Designing a nanobody against a Mucilaginibacter receiver domain

A glutamate sat on a helix near the target's C terminus, about one turn from a lysine and an arginine, presenting opposite charges side by side. The target was a response regulator receiver domain-containing protein from Mucilaginibacter, and the binder was a nanobody.

Target sequence: MKKILLVDDNLDIVQIVEEVLAYEGFEVKAEMSGYGLIAIAEEYLPDLVILDYRLGDGNGGELCQQMKTCTALKHIPVIIFSAYIQPGSDLSDFGCDEVILKPFDLEVLAETVKRLLYRNAVKL

Starting nanobody: QVQLVESGGGLAKPGGSLRLSCVATGTISKRYFMGWYRQAPGKDRELVAEIGSAGLIYYADSVKGRFTISRDDAKNAVYLQMSDLKSEDTAVYYCNILEFVSTRGEIEVYSYWGQGTRVTVSS

Modelled complex:
């Protein structure tokens, strides 16, 4: 079972995303805060992480960069939820694998997760 | 069992266009990606484009702006409109379905391939 770590301080987002991904057959661990995220991820060992860019106690882009510098975690795909991408910004500034703009389509979110998790599993 | 039949390949000149079609037969869940891979002689098969059942689209960097993928769910078909063709696009093109079958606690992933259709771009 693929494991997803979700970090978003908006309870409505957490509840609906957790429900959709669980329905798709994923195990989901949700956190309302980015505090201690690296330690949480090292213990949980998720297959994918979803981070809200704007967290009440931090910045999802900085957390993503921290994960990508950690040997145990750097290979884990990261999706950033963002309300806005400023002109001139790109994904490399966050170090993430994908950015999803809010508001977002739940089926497109599920497809994005599957694409990131299973793209390398296609046997050629 | 799902079977995929490609068509539309052939010979084109640089700058030309071709439209590939792929029709799936058999029973498929509602959760799948359809797409196109290609394999040039002596190279690994590579993803060209794919489209999800909810409309998520991906293009390889080498084809962005030149190729357009679309799907017709009523016909279980996927299409690749290839424009501004280059000699580097010469390959056998394979239709692919990546199907996700969910049960509580498990996702099974199935990959189905067509036989391929040859595209040759030469001056």
């Amino acid at each position: 079972m693929k494991k997803i770590l979700l970090v978003d301080d908006n309870l409505d987002i957490v509840q609906i995303v957790e429900e959709v991904l669980a329905y798709e057959g994923f195990e989901v661990k949700a956190e309302m805060s980015g505090y201690g995220l690296i330690a949480i991820a090292e213990e949980y060992l998720p297959d994918l992480v979803i981070l809200d860019y704007r967290l009440g106690d931090g910045n999802g882009g900085e957390l993503c960069q921290q994960m990508k510098t950690c040997t145990a975690l750097k290979h884990i795909p990261v999706i950033i939820f963002s309300a806005y991408i400023q002109p001139g910004s790109d994904l490399s500034d966050f170090g993430c694998d994908e950015v999803i703009l809010k508001p977002f389509d739940l089926e497109v979110l599920a497809e994005t997760v599957k694409r990131l998790l299973y793209r390398n599993a296609v046997k050629l | 069992q799902v079977q995929l039949v490609e068509s539309g390949g052939g010979l084109a000149k640089p700058g030309g266009s071709l439209r590939l079609s792929c029709v799936a037969t058999g029973t498929i869940s509602k959760r799948y990606f359809m797409g196109w891979y290609r394999q040039a002689p002596g190279k690994d098969r590579e993803l060209v484009a794919e489209i999800g059942s909810a409309g998520l689209i991906y293009y390889a960097d080498s084809v962005k702006g030149r190729f357009t993928i679309s799907r017709d769910d009523a016909k279980n078909a996927v299409y690749l409109q290839m424009s501004d063709l280059k000699s580097e696009d010469t390959a056998v093109y394979y239709c692919n379905i990546l199907e996700f079958v969910s049960t509580r606690g498990e996702i099974e992933v199935y990959s189905y391939w067509g036989q391929g259709t040859r595209v040759t771009v030469s001056s």

All structures and binding effects were computed, not measured, and may be mistaken. Each round altered the best design so far, called the parent. Numbering is sequential along each chain and follows no antibody scheme; residues belong to the nanobody unless marked as the target's.

1. K30R in CDR1 and S102V in CDR3 raised predicted affinity greatly. The starting nanobody had no reliable placement on the target, whereas this variant docked with V102 against target E24 and R30 grazing target E107. Valine may have offered a better packing surface than serine, but neither change was tested alone. Both were carried forward.

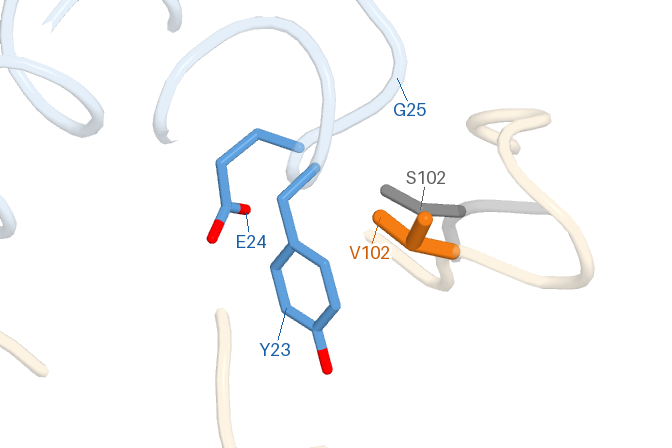
S102V near target Y23, E24 and G25, with the old side chain gray, the new one orange and target residues blue. Dashes in these pictures mark polar contacts in a single prediction; only those that persist from model to model count as bonds in the text.

2. With F100W and I107W in CDR3, predicted binding was far weaker, and the parent was kept. F100 had rested against target K114 and Y118, while I107 skimmed those residues and target E24, G25 and F26. The variant had no dependable binding mode, suggesting that one or both tryptophans were too bulky for this patch.

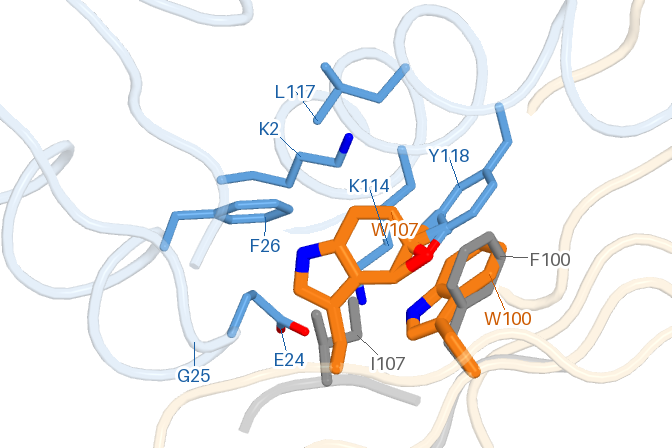
F100W and I107W among target E24, G25, F26, K114 and Y118.

3. G52M in CDR2 and V109S in CDR3 were far inferior by the score and were discarded. G52 had lain just within reach of target E111, and V109 had packed against target Y118. No convincing complex remained. Methionine could have crowded CDR2, while serine gave up nonpolar surface suited to an aromatic ring.

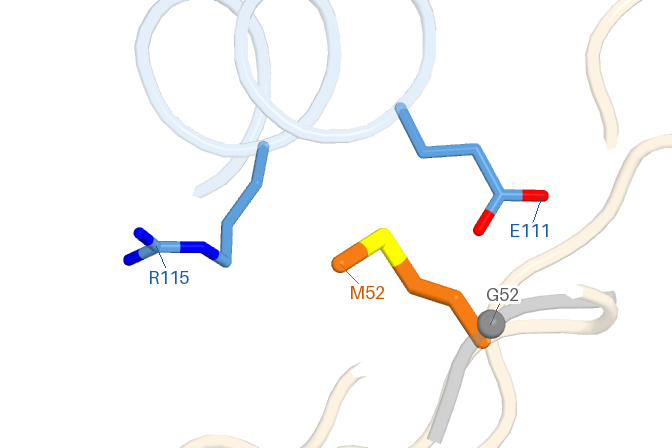
G52M beside target E111 and R115.

4. After L56F in CDR2 and S111R in CDR3, predicted affinity fell sharply, so the parent stood. L56 had fitted against target E111, T112 and R115, with a backbone hydrogen bond to the glutamate; S111 had only brushed target V122. The variant could not be placed reliably, perhaps because the rigid ring or the long arginine lacked room.

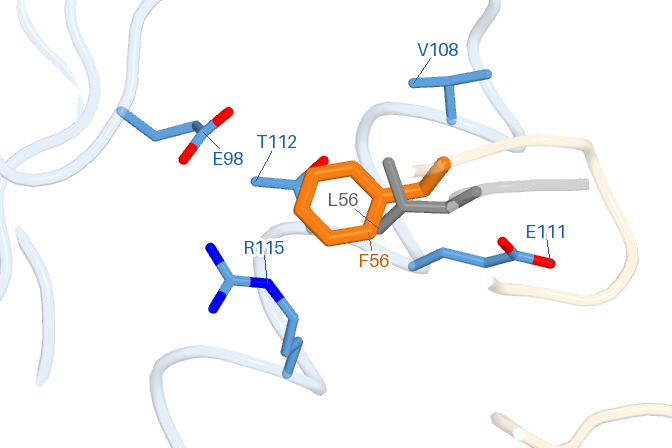
L56F with target V108, E111, T112 and R115.

5. R31G in CDR1 and E106F in CDR3 made predicted binding much weaker and were dropped. R31 had formed a salt bridge with target E24, despite the like charge of target K114 nearby, and E106 had scarcely reached target M1. Glycine could not supply that bridge, a plausible reason why docking became uncertain, although the phenylalanine may have contributed.

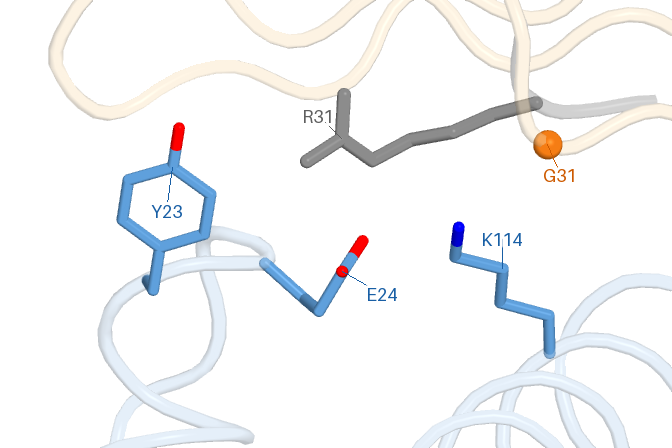
R31G near target Y23, E24 and K114.

6. The CDR2 pair L56T and Y58L was superior by the score and defined the new parent. T56 kept the backbone hydrogen bond to target E111, added one to target R115, and bonded to both through its hydroxyl while packing against target V108. L58 lay against target R115, as tyrosine had. Elsewhere, E50 gained a salt bridge to target R115, and A54 settled against target V108. A small polar side chain seemed to suit this charged surface, though its effect was not isolated.

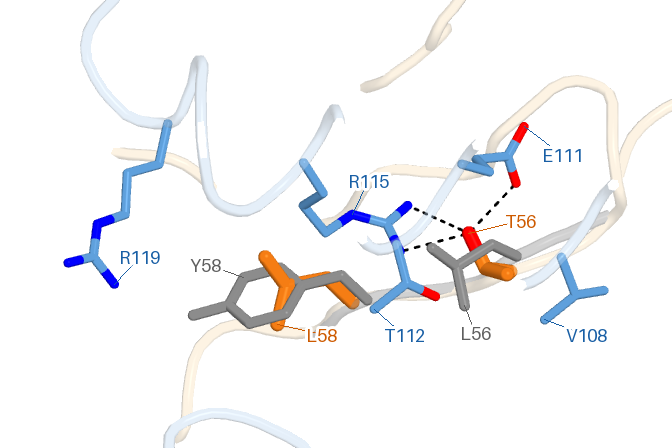
L56T and Y58L alongside target V108, E111, T112 and R115.

7. When A54N and T56E entered CDR2, predicted affinity fell steeply, and neither was retained. Both original residues had packed against target V108 and made backbone hydrogen bonds to target E111. The variant lacked a credible pose. Asparagine may have been too large, and the new glutamate may have been repelled by the target's own.

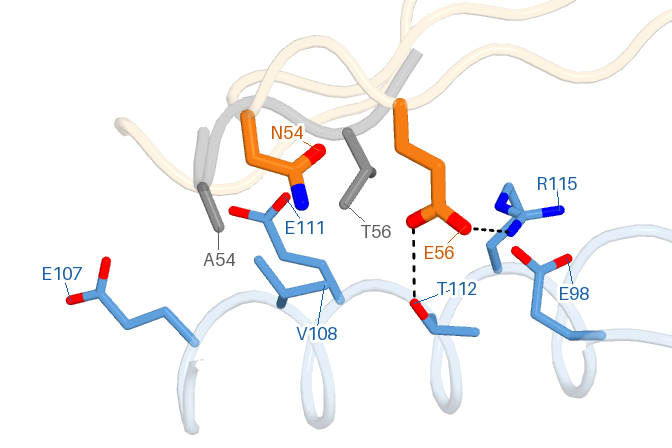
A54N and T56E with target E107, V108, E111 and R115.

8. G52R and G55N, also in CDR2, gave far weaker predicted binding, leaving the parent unchanged. Both glycines had touched target E111 only lightly, yet replacing them left no trustworthy docking. Glycine fits tight spaces and permits unusual backbone angles, either of which this loop may have needed.

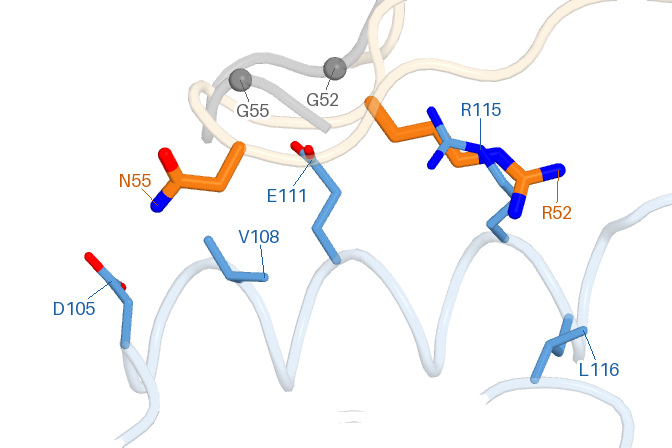
G52R and G55N laid onto the parent's pose, near target V108, E111 and R115.

9. I51Q in CDR2 with G105L in CDR3 proved inferior by the score and was set aside. Position 51 stayed in marginal contact with target R115; position 105 still grazed target M1 but no longer target G25. I107 shifted its packing from target Y118 to target E24, and framework R45 lost its packing against target L124, so the cost may have been indirect.

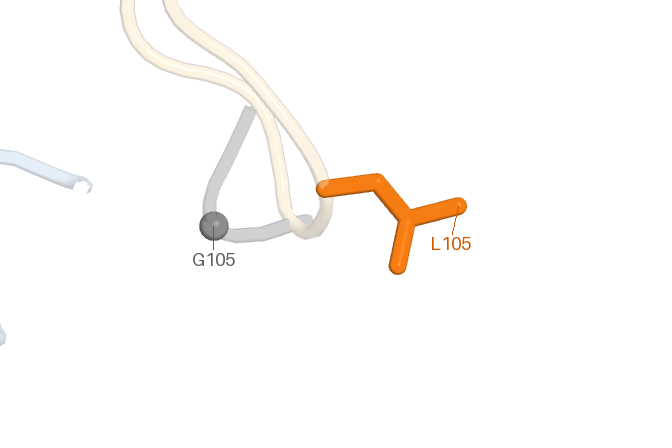
G105L, with no target residue close enough to be drawn.

10. For A54L in CDR2 and N96Y in CDR3, predicted affinity fell far below that of the parent, which was kept. A54 had nestled against target E107, V108 and E111, whereas N96 had hardly met target V122. No reliable complex emerged. Like asparagine earlier, leucine may have overfilled the alanine's space, but the tyrosine could also have been responsible.

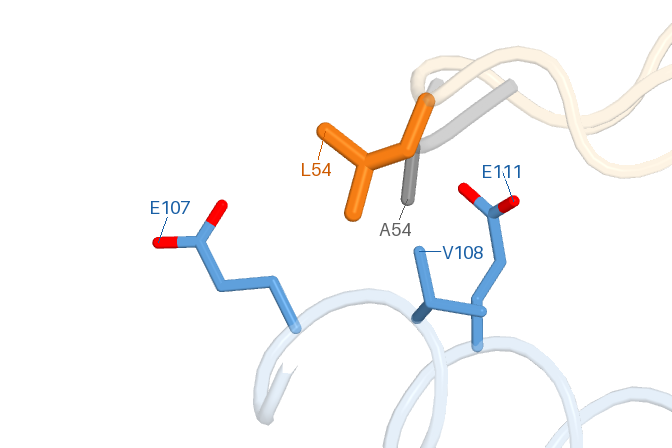
A54L beside target E107, V108 and E111.

11. G52W and G55H in CDR2 were greatly inferior by the score and were rejected. Rings replaced the glycines bordering target E111, and the nanobody lost its defined placement. Methionine, arginine and tryptophan at position 52 had now each accompanied a large loss, consistent with a shortage of space.

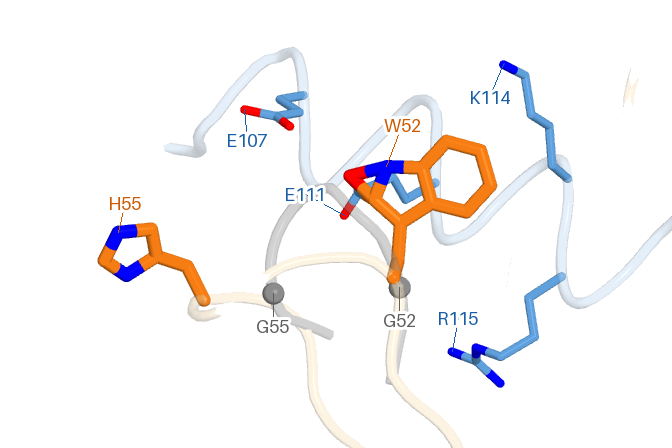
G52W and G55H near target E107, E111, K114 and R115.

12. With S29P in CDR1 and I107P in CDR3, predicted binding was stronger, and both prolines joined the parent. P107 preserved isoleucine's packing against target F26 and Y118 and extended it to target G25. Position 29 made no persistent contact before or after. Proline restricts the backbone, so either change might also have steadied its loop.

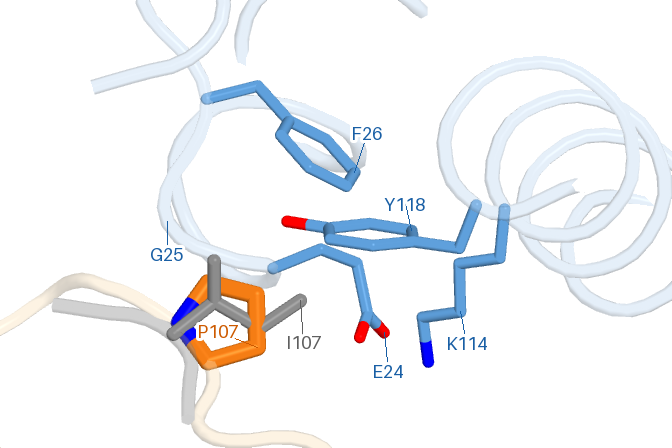
I107P among target E24, G25, F26, K114 and Y118.

13. T56V and the reversion L58Y, both in CDR2, lowered predicted affinity and were not adopted. Valine resembles threonine without the hydroxyl. It kept the packing and the backbone bond to target E111, but lost the side-chain bond there and all hydrogen bonding to target R115. Y58 still leaned on that arginine, while E50 lost its salt bridge to it and F33 ceased packing against target K114. The hydroxyl probably mattered, although positions 56 and 58 had again changed together.

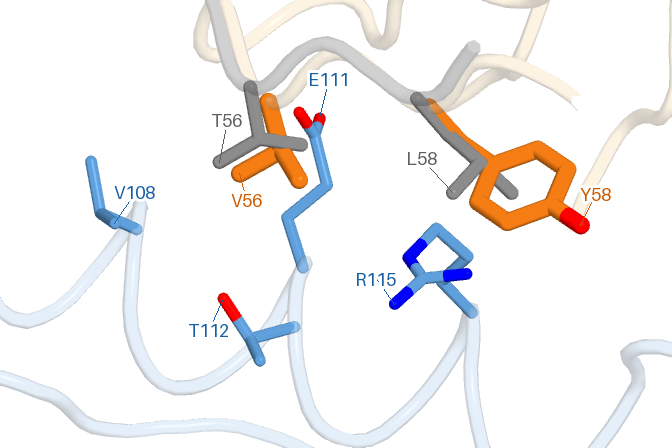
T56V and L58Y with target V108, E111, T112 and R115.

14. A54R and I57E in CDR2 left predicted binding much weaker, and the parent remained. A54 had sat close against the target helix, with I57 at the fringe of target R115. The variant found no convincing orientation. Even with target glutamates nearby to attract it, arginine may have been too large for position 54.

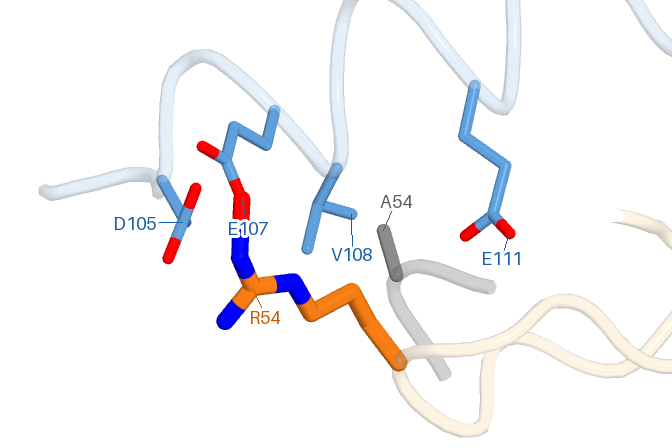
A54R near target D105, E107, V108 and E111.

15. The variant carrying R30K in CDR1 and S53G in CDR2 was inferior by the score and went no further. Neither residue at position 30 held a steady contact. G53 retained a backbone hydrogen bond to target E111 but lacked serine's side-chain bond. G55 also lost its backbone bond to that glutamate, and packing lapsed between F33 and target K114 and between E50 and target R115. The serine hydroxyl may have helped to seat the whole loop.

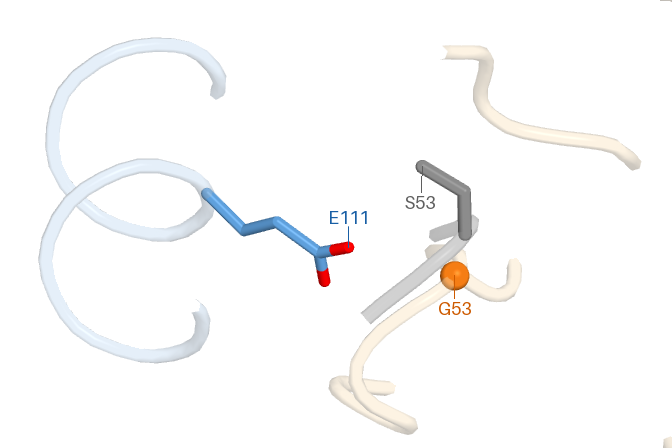
S53G beside target E111.

16. Following Y32M in CDR1 and E50K in CDR2, predicted affinity fell heavily, and both were abandoned. Y32 had made only glancing contact with target E111, but E50 had been paired with target R115. Lysine would turn that attraction into repulsion, a likely reason why no dependable complex was found.

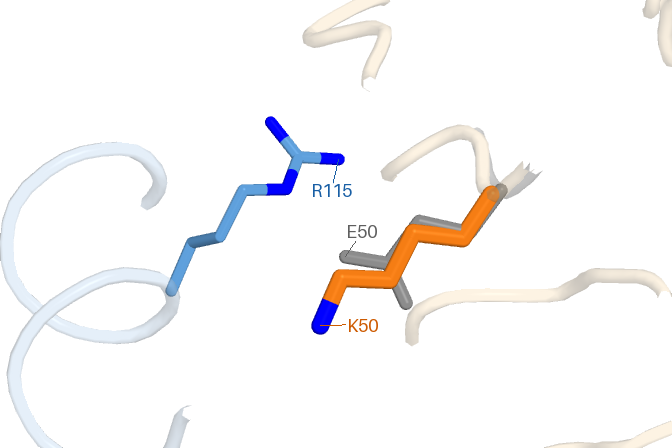
E50K laid onto the parent's pose, beside target R115.

17. G55K in CDR2 and S111Y in CDR3 were far inferior by the score, so the parent stayed. This variant still docked, but position 55 lost its backbone hydrogen bond to target E111, and S53 lost its side-chain bond to the same residue. Nanobody position 111 merely exchanged a faint contact with target V122 for one with target K123. Lysine's complementary charge apparently could not compensate for the disturbed hydrogen bonds.

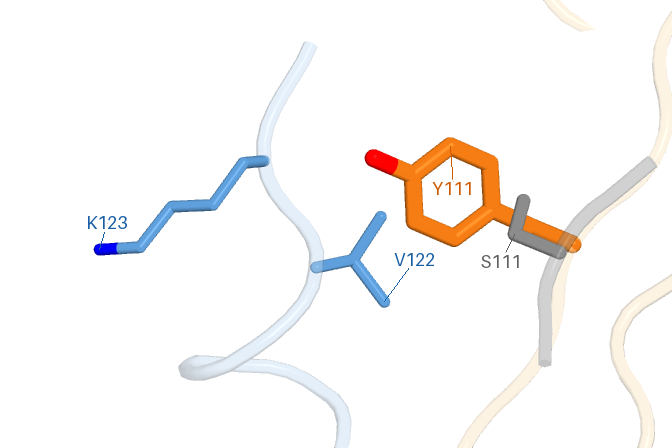
S111Y near target V122 and K123.

18. F33L in CDR1 and E106P in CDR3 produced far weaker predicted binding and were not kept. F33 had spread across target E111, K114 and R115, while E106 had packed against target M1 and hydrogen-bonded to its backbone. The variant's placement was unresolved. Leucine lacks the broad aromatic face and proline cannot make that bond, so either might explain the loss.

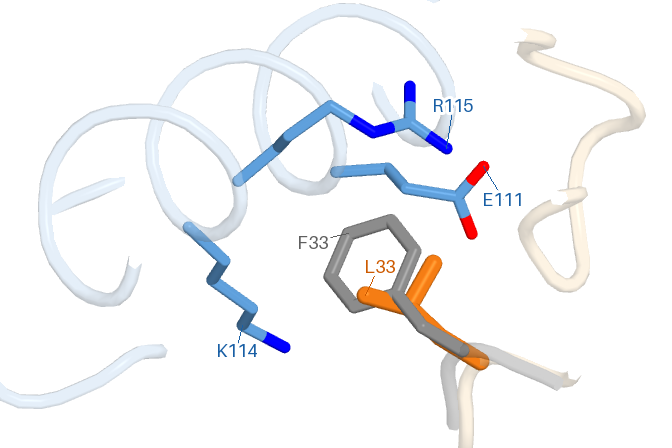
F33L laid onto the parent's pose, with target E111, K114 and R115.

The best design came from round 12 and carried S29P, K30R, L56T, Y58L, S102V and I107P. Its predicted binding was far stronger than that of the starting nanobody, and its interface was modelled with moderate confidence.

Final nanobody: QVQLVESGGGLAKPGGSLRLSCVATGTIPRRYFMGWYRQAPGKDRELVAEIGSAGTILYADSVKGRFTISRDDAKNAVYLQMSDLKSEDTAVYYCNILEFVVTRGEPEVYSYWGQGTRVTVSS

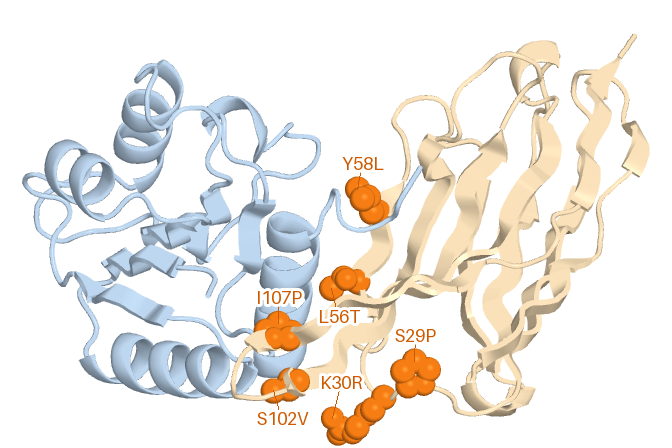
The final complex, with the target pale blue, the nanobody pale orange and side chains that differ from the start as orange spheres.

The predictions favored a compact CDR2 that hydrogen-bonded to target E111 and R115: hydroxyls at S53 and T56, minimal bulk at G52, A54 and G55, and a negative charge at E50, with L58 and aromatic F33 packing alongside. Around target Y118 they favored nonpolar F100, P107 and V109. Positive R31 paired with target E24, E106 bonded to the backbone of target M1, and Y37, R45, L98 and W113 covered the target's C-terminal tail. Because changes came in pairs, these individual preferences remained inferences. The choices to avoid appeared to be larger residues at nanobody positions 52, 54 and 55, tryptophans at 100 and 107 together, loss of the hydroxyls or salt bridges, and like charges facing target E111 or R115.